# Fitting an antibody to a MIP18 family-like domain

How does one antibody satisfy both charged side chains and greasy ones? That is the problem at this site on a MIP18 family-like domain-containing protein, where helices bearing acids, amides and arginines border loops rich in hydrophobic residues. Covering hydrocarbon is usually favorable, but polar groups stripped of water need new partners.

The target sequence: MAKVTEEQVREALTDVIDPEIGLNVVDLGLVYRCEVDEEGVVEVDMTLTALGCPLGDQIVSQAKQAIERLDGVKEARVRLVWNPPWRPDMMSERARMLLGF

The starting antibody Fv: VH: EVQLVESGGGLVKPGGSLRLSCAASGFTFSKYAMHWVRQTPEKRLEWVATISGISGITYFPDSVKGRFTISRDNAKNSLYLQMNSLRAEDTAVYYCARDEIEGLGSTFGVMGVWGQGTTVTVSS VL: DIVMTQTPLSLSVTPGQPASISCKSSQRPPHSLVKSLVNWYLQKPGQSPQLLIYYNSNRASGVPDRFSGSGSGTDFTLKISRVEAEDVGVYYCMQSLNFPITFGGGTKVEIK

Here is the predicted structure of the unmutated complex.
């Protein structure tokens, strides 16, 4: 069975949009850690651009769905983390250009 | 040539169901998020649904959430809208549209390619 | 939801003259780092909408340079420097960065 890669997981996560910004969580720099084990368990630490975002649970649920739909994934474990606090310089270059930074 | 063609519109009674299709050609369908946008008889445009390309993540406004389902079959280059519990206010021309930004993981609604539309009329 | 209000509702223009359409959003984006970004569409008579301008000021492929977009904050403008007969139709603004996606009510442009 072909193992899922971190690159494939990150590509799937580009489907997950922060609905208050309209950009995907990968380009926003919200994915802090992404690890895939030998059994196909994927662990993701991600954050949000602001504390208290009411859509955090939705974003986490959609991230879990996006990863678990990949072939070779047994389970996705997605958790919100707040350290380090998110900063705009964590965004991809193209996201900074789109948003004017 | 990039092309989107909608079908499946018609006359339906309130409470009924209808399934719309959108056939895509001329581009790599699975790389693009797709949208449904409707135009009311008053000519107002309303966003109805979005589905992402890779993992099929879906988004809806509150006005149709729970009644409408969006889906895609990437092997058939086809987009679908299942509309249930239809109401008079759902009467509109329904367009499918392609999000313009391949591989960016989308912005909501830079809709650069539109189909010709299919008409849904909900009436007694 | 962000309401997009367009003015004027209709516009009658002598060929070759400029036209300007305003679009105002009901609020700024809630996130301090996000600006409202507006897209513009034209629907010619009997046709589906077509993209003219995305992210306030970028012309879509094939759109003539007589079309320009600008704006910031809550105020956005589409300008046509010299209106031609083929520019007739209904113009819509749309905000694309805030859920749910919302459109303006439309501005009809006619030739006098």
């Amino acid at each position: 069975m072909a193992k899922v890669t971190e690159e494939q997981v990150r590509e799937a996560l580009t489907d997950v949009i922060d609905p208050e910004i309209g950009l995907n969580v990968v380009d926003l720099g919200l994915v802090y850690r992404c690890e895939v084990d030998e059994e196909g368990v994927v662990e993701v630490d991600m954050t949000l651009t602001a504390l208290g975002c009411p859509l955090g649970d939705q974003i986490v649920s959609q991230a879990k769905q996006a990863i678990e739909r990949l072939d070779g994934v047994k389970e996705a474990r997605v958790r919100l983390v707040w350290n380090p606090p998110w900063r705009p310089d964590m965004m991809s270059e193209r996201a900074r250009m789109l948003l004017g930074f | 040539e990039v092309q989107l063609v909608e079908s499946g519109g018609g006359l339906v009674k309130p409470g009924g169901s209808l399934r719309l299709s959108c056939a895509a050609s001329g581009f790599t369908f699975s790389k693009y998020a797709m949208h449904w946008v409707r135009q009311t008889p008053e000519k107002r445009l309303e966003w109805v649904a979005t589905i992402s390309g890779i993992s099929g993540i879906t988004y809806f406004p509150d006005s149709v959430k729970g009644r409408f389902t969006i889906s895609r079959d990437n092997a058939k280059n086809s987009l679908y809208l299942q509309m249930n519990s239809l109401r008079a206010e759902d009467t509109a021309v329904y367009y499918c549209a392609r999000d313009e930004i391949e591989g960016l993981g989308s912005t909501f609604g830079v809709m650069g390619v539109w189909g010709q539309g299919t008409t849904v009329t909900v009436s007694s | 939801d962000i309401v997009m209000t367009q003015t004027p509702l209709s516009l009658s223009v002598t060929p070759g003259q400029p036209a300007s359409i305003s679009c105002k959003s009901s609020q700024r984006p809630p996130h301090s780092l996000v600006k409202s970004l507006v897209n513009w569409y034209l629907q010619k008579p009997g046709q589906s909408p077509q993209l003219l301008i995305y992210y306030n000021s970028n012309r879509a492929s094939g759109v003539p340079d007589r079309f320009s977009g600008s704006g910031s904050g809550t105020d956005f403008t589409l300008k046509i420097s010299r209106v031609e007969a083929e520019d007739v139709g209904v113009y819509y603004c749309m905000q694309s960065l805030n859920f749910p996606i919302t459109f303006g009510g439309g501005t009809k442009v006619e030739i006098k």

H: and L: mark the antibody's heavy and light chains, and target residues have no prefix. Numbering is sequential along each chain. Each trial modifies the parent, the best design so far. All structures and binding effects here are computed, not measured.

## 1. What does H:Ile54Val + H:Tyr59Gln do?

H:Ile54Val + H:Tyr59Gln is expected to be a much weaker binder. In the parent's CDR-H2, H:Ile54 rests against Glu11, Ala12 and Asp15. H:Tyr59 lies against Ile17 and Gln62 and hydrogen-bonds to the backbone of Asp15 and Ile17. The variant cannot be placed reliably, and neither change can be blamed individually.

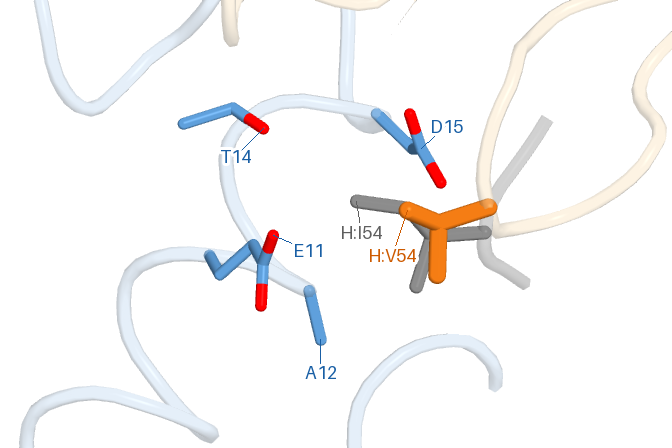
H:Ile54Val near Glu11, Ala12 and Asp15, with the old side chain gray, the new one orange and target residues blue. The close-ups each come from a single predicted structure, whose polar contacts are dashed; the text follows the consensus of the predictions, so the two can differ.

## 2. Does threonine suit L:Asn98's position?

With L:Asn98Thr, predicted binding is reduced. This CDR-L3 asparagine only grazes Pro19 and Glu20, and the variant's docking is uncertain, so the contacts do not explain the loss.

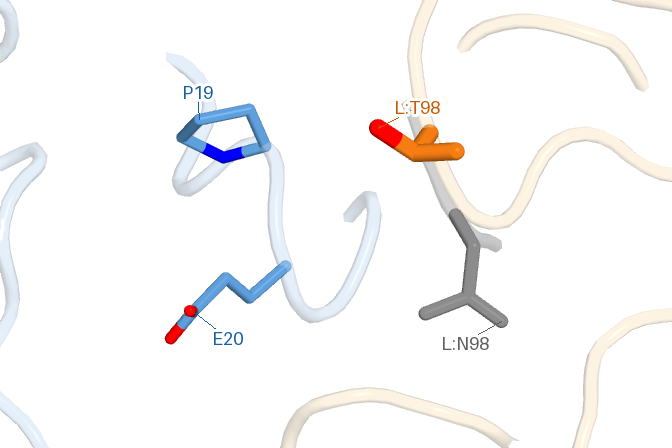
L:Asn98Thr beside Pro19 and Glu20.

## 3. What if H:Ser52 becomes methionine?

H:Ser52Met is predicted to bind more tightly and becomes the parent. The CDR-H2 serine hydrogen-bonds to Asp15. Methionine gives up that bond but stays against Asp15 and reaches Ile17, plausibly a good partner for its flexible, nonpolar chain. Nearby, H:Ser55 trades a hydrogen bond to Ala66's backbone for one to Asp15, while the backbones of H:Leu104 and H:Gly105 gain bonds to Arg94.

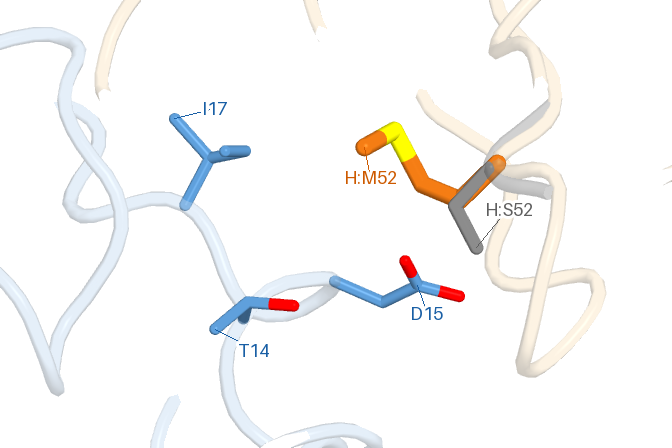
H:Ser52Met with Thr14, Asp15 and Ile17.

## 4. How does aspartate fare in place of H:Ser55?

H:Ser55Asp sharply reduces predicted binding. This CDR-H2 serine nestles against Asp15 and Ala66 and hydrogen-bonds to Asp15. No dependable arrangement emerges for the variant, but replacing a hydroxyl with a carboxylate next to another acid probably causes repulsion.

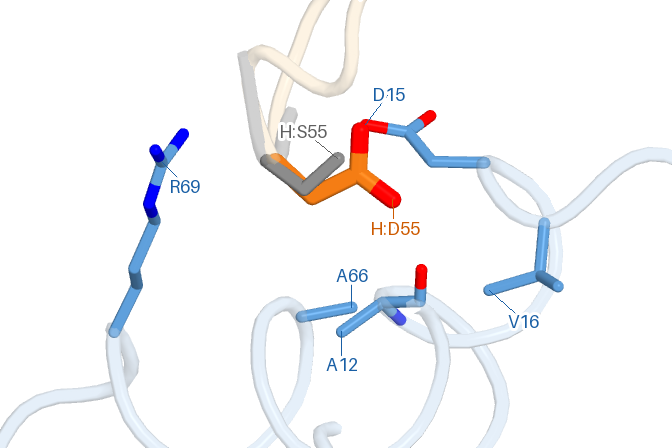
H:Ser55Asp laid onto the parent's pose, near Asp15, Ala66 and Arg69.

## 5. What happens when H:Thr107 becomes serine?

H:Thr107Ser is predicted to bind more weakly. The CDR-H3 threonine leans on Leu98, whereas serine only skims Gly22, Leu23 and Leu98. Neighboring residues gain a bond to Asn24 but lose contacts with Arg94. Threonine's methyl group seems to help seat the loop on this hydrophobic patch.

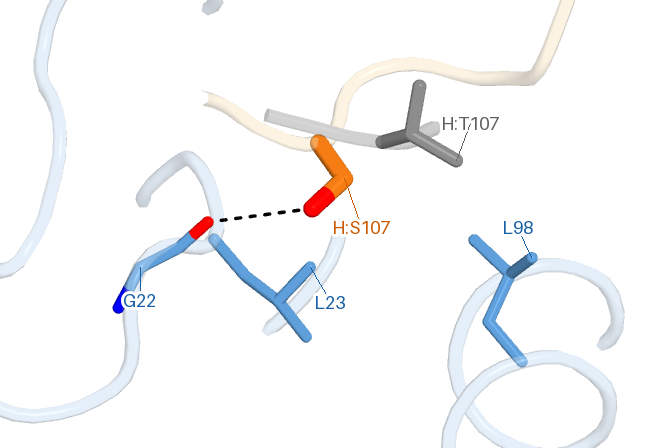
H:Thr107Ser near Gly22, Leu23 and Leu98.

## 6. How does arginine compare with H:Met52?

Predicted binding is greatly reduced by H:Met52Arg. Arginine forms a salt bridge with Asp15, hydrogen-bonds to Thr14 and touches Glu11, but methionine's Ile17 contact disappears and the antibody docks differently. An attractive charge pair apparently cannot compensate for disturbing the wider fit.

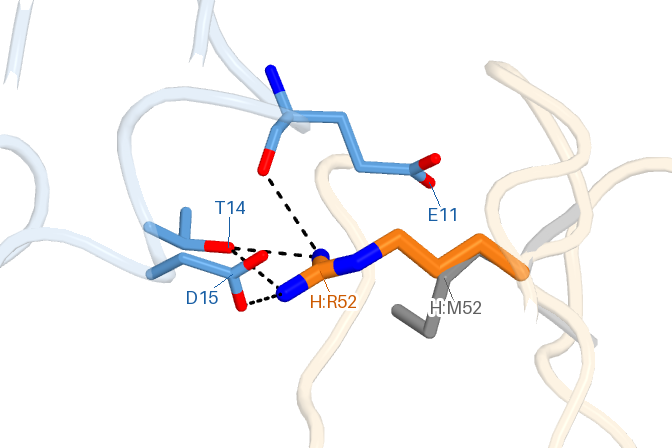
H:Met52Arg with Glu11, Thr14 and Asp15, the parent laid onto the new pose.

## 7. What comes of H:Phe108Leu + L:Phe99Gly?

H:Phe108Leu + L:Phe99Gly is expected to be a weaker binder. Both CDR3 rings contact Ile17 in the parent, and L:Phe99 also meets Pro19 through packing and a backbone hydrogen bond. Afterward, leucine merely brushes Gly22 and glycine makes no lasting contact. Uncovering Ile17 is a likely cost, though the two changes are not separated.

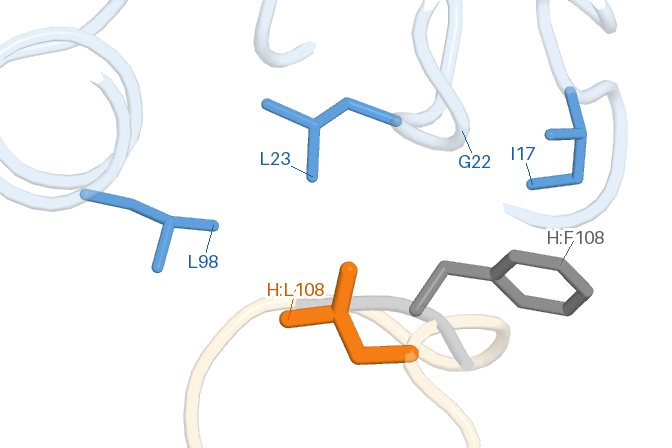
H:Phe108Leu among Ile17, Gly22, Leu23 and Leu98.

## 8. How does H:Thr107Ser + L:Val34Ile perform?

H:Thr107Ser + L:Val34Ile reduces predicted binding. In CDR-L1, isoleucine keeps valine's contact with Ile21 and adds Leu99 and Phe101, but serine again loosens the hold on Leu98. Since the serine change is unfavorable alone, it may account for this result too.

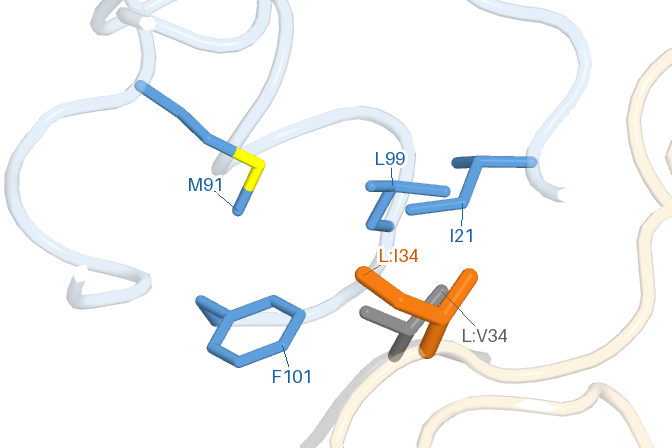
L:Val34Ile near Ile21, Leu99 and Phe101.

## 9. What is the effect of L:Leu37Phe + L:Leu97Ile?

With L:Leu37Phe + L:Leu97Ile, predicted binding is essentially unchanged, so the parent stays. Phenylalanine loses L:Leu37's contact with Leu99. In CDR-L3, isoleucine touches Glu20 and Ile21 but lacks L:Leu97's backbone bonds to Ile21 and Gly22. Gains elsewhere, including a backbone bond between H:Phe108 and Gly22, may offset these losses.

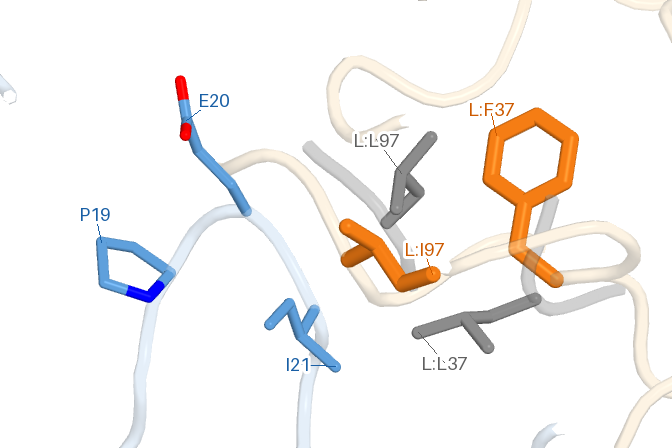
L:Leu37Phe + L:Leu97Ile with Pro19, Glu20 and Ile21, the parent laid onto the new pose.

## 10. What if H:Tyr59 becomes arginine?

H:Tyr59Arg is predicted to bind far more weakly, with no trustworthy model of the complex. Tyrosine offers a rigid ring to Ile17 and Gln62 and a hydroxyl to the target backbone. A flexible, charged chain presumably cannot do both jobs. The earlier glutamine variant also lacks the ring, though it carries a second change.

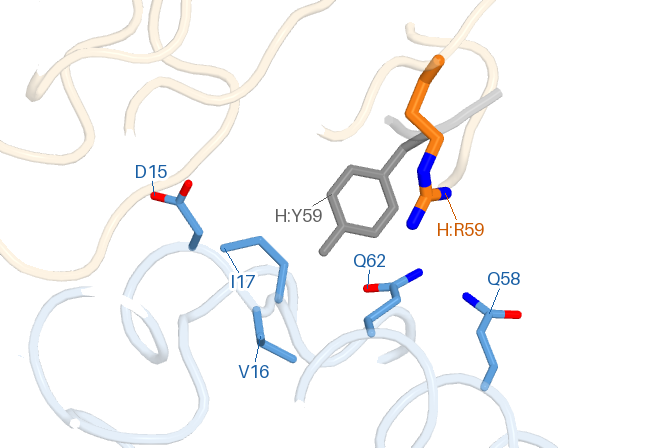
H:Tyr59Arg near Asp15, Ile17 and Gln62.

## 11. Does tyrosine suit H:Ser106's position?

H:Ser106Tyr is expected to be a weaker binder. Either residue at this CDR-H3 position touches Arg94, but tyrosine loses serine's hydrogen bond to Asp27, and the bond from H:Leu104's backbone to Arg94 goes too. The ring probably carries its hydroxyl too far out.

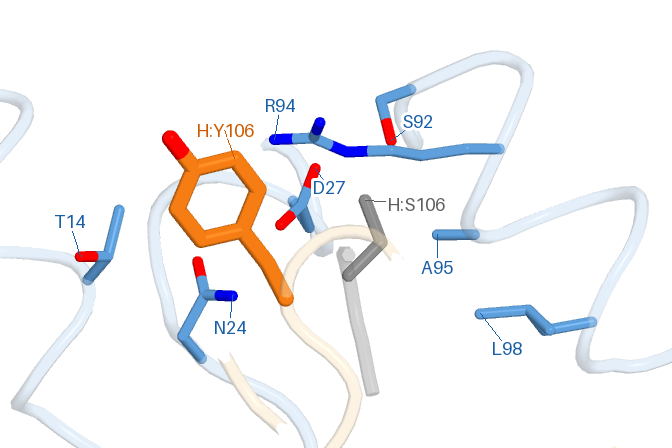
H:Ser106Tyr with Asn24, Asp27 and Arg94.

## 12. What does L:Ser96Asn do?

L:Ser96Asn leaves predicted binding about the same and is not kept. Both residues scarcely reach Gly22 from CDR-L3. Meanwhile, CDR-H3 loses hydrogen bonds to Arg94 and Asp27 as H:Glu102 settles against Arg94, with little apparent net effect.

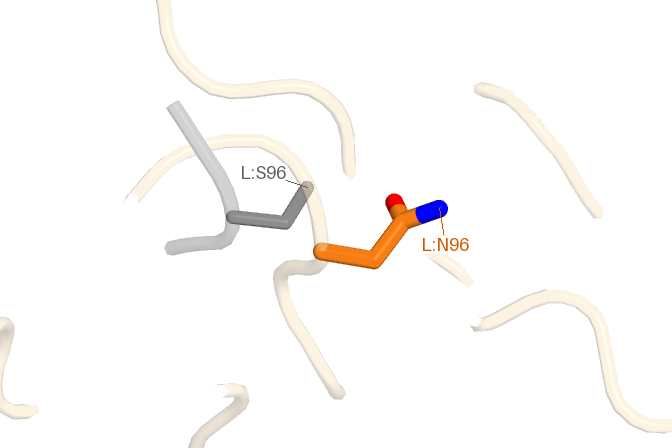
L:Ser96Asn, with no target residue close enough to draw.

## 13. How does lysine fare in place of H:Gly53?

Predicted binding is improved by H:Gly53Lys, which joins H:Met52 in the parent. Glycine hardly reaches Asp15, while lysine forms a salt bridge with it and hydrogen-bonds to Thr14. H:Arg52 finds those same partners with the opposite result. The difference may be that this CDR-H2 position supplies the charge while leaving methionine in place.

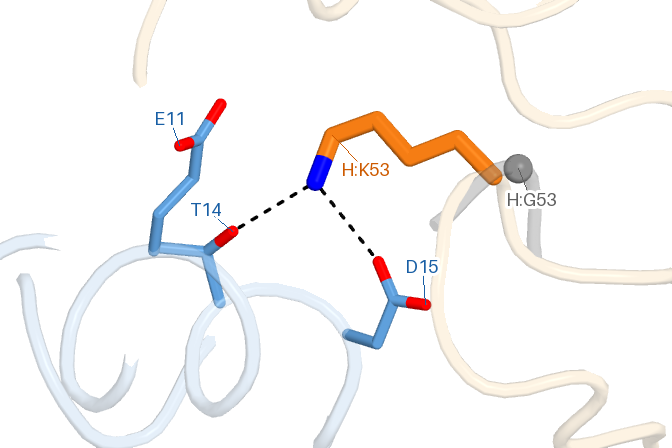
H:Gly53Lys beside Glu11, Thr14 and Asp15.

## 14. How does tyrosine compare with H:Met52?

H:Met52Tyr is predicted to bind much more weakly. Methionine fits against Asp15 and Ile17, whereas the variant has no convincing placement. Together with the arginine result, this suggests room for a slender nonpolar chain but not for something bulkier.

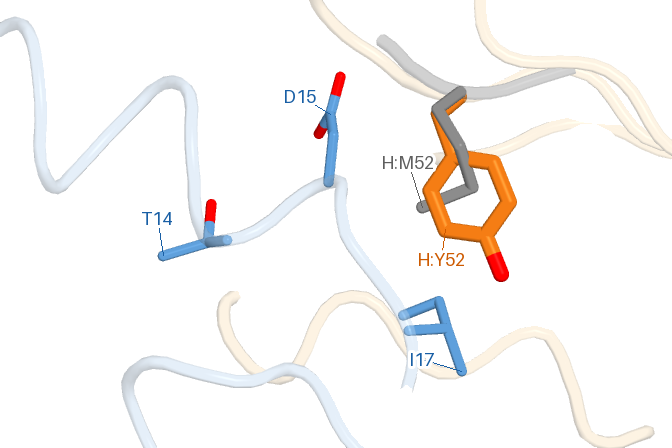
H:Met52Tyr near Thr14, Asp15 and Ile17.

## 15. What comes of H:Ile54Gly + L:Leu97Val?

H:Ile54Gly + L:Leu97Val is expected to be a stronger binder, and both changes carry forward. Glycine gives up contact with Glu11 and Ala12 but retains the backbone bond to Asp15. Valine loses leucine's backbone bonds to Ile21 and Gly22 and only grazes that loop.

H:Tyr59 also lets go of Ile17, but H:Lys53 adds packing and a backbone bond to Asp15, and H:Gly56's backbone bonds to Gln65. Glycine's flexibility may let CDR-H2 settle more snugly, although neither change is tested alone.

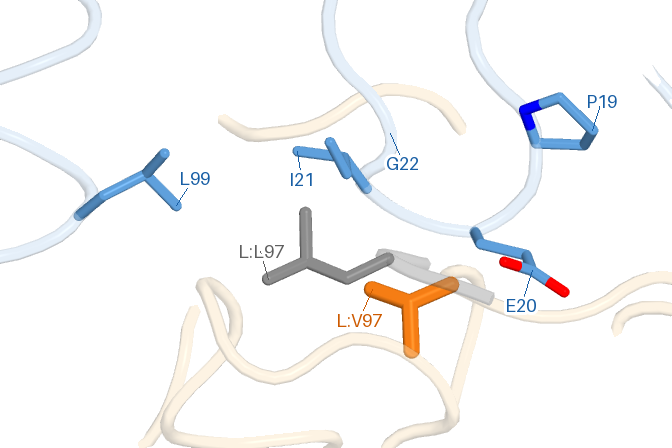
L:Leu97Val with Pro19, Glu20, Ile21 and Gly22.

## 16. What if H:Lys53 becomes leucine?

With H:Lys53Leu, predicted binding is greatly reduced. Leucine still touches Asp15, but the salt bridge and the hydrogen bonds to Thr14 and Asp15 vanish. Lysine's advantage over both glycine and leucine therefore seems to come from its charged tip more than its bulk.

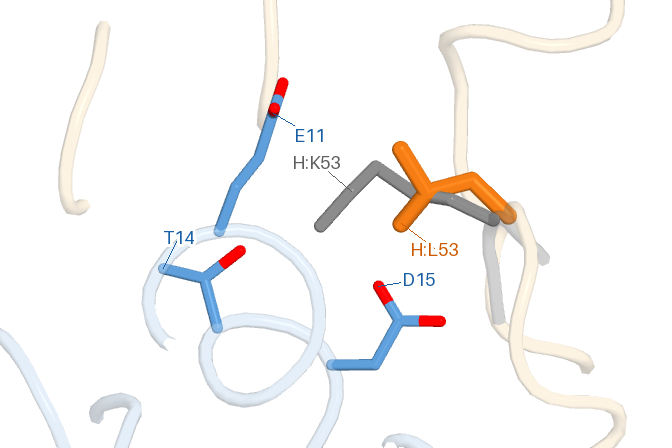
H:Lys53Leu beside Glu11, Thr14 and Asp15.

## What does this target want?

The best design carries H:Ser52Met + H:Gly53Lys + H:Ile54Gly + L:Leu97Val. It is predicted to bind far more tightly than the start, with a confidently modelled interface.

Its sequence: VH: EVQLVESGGGLVKPGGSLRLSCAASGFTFSKYAMHWVRQTPEKRLEWVATIMKGSGITYFPDSVKGRFTISRDNAKNSLYLQMNSLRAEDTAVYYCARDEIEGLGSTFGVMGVWGQGTTVTVSS VL: DIVMTQTPLSLSVTPGQPASISCKSSQRPPHSLVKSLVNWYLQKPGQSPQLLIYYNSNRASGVPDRFSGSGSGTDFTLKISRVEAEDVGVYYCMQSVNFPITFGGGTKVEIK

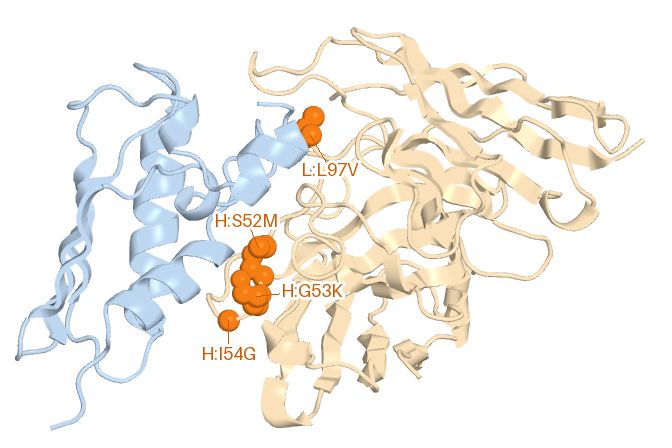
The final complex, with the target pale blue, the antibody pale orange and side chains that differ from the start as orange spheres.

The predictions favor a CDR-H2 built around Asp15, with a positive charge from H:Lys53, a small hydroxyl from H:Ser55 and backbone hydrogen bonds from both of these and H:Gly54. Beside them, they favor nonpolar cover for Ile17, supplied by H:Met52 and H:Phe108. Further along, L:His31 and L:Val34 meet Ile21, L:Leu33 meets Trp86 and Phe101, and L:Tyr55 meets Leu98 and Leu99, though no trial isolates these contributions.

They also favor keeping H:Tyr59, H:Ser106, H:Thr107 and L:Asn98, judging from earlier parents. They argue against an acid at H:55, leucine at H:53, arginine or tyrosine at H:52, and removing both CDR3 phenylalanines. A new contact appears worthwhile only when the surrounding fit survives it.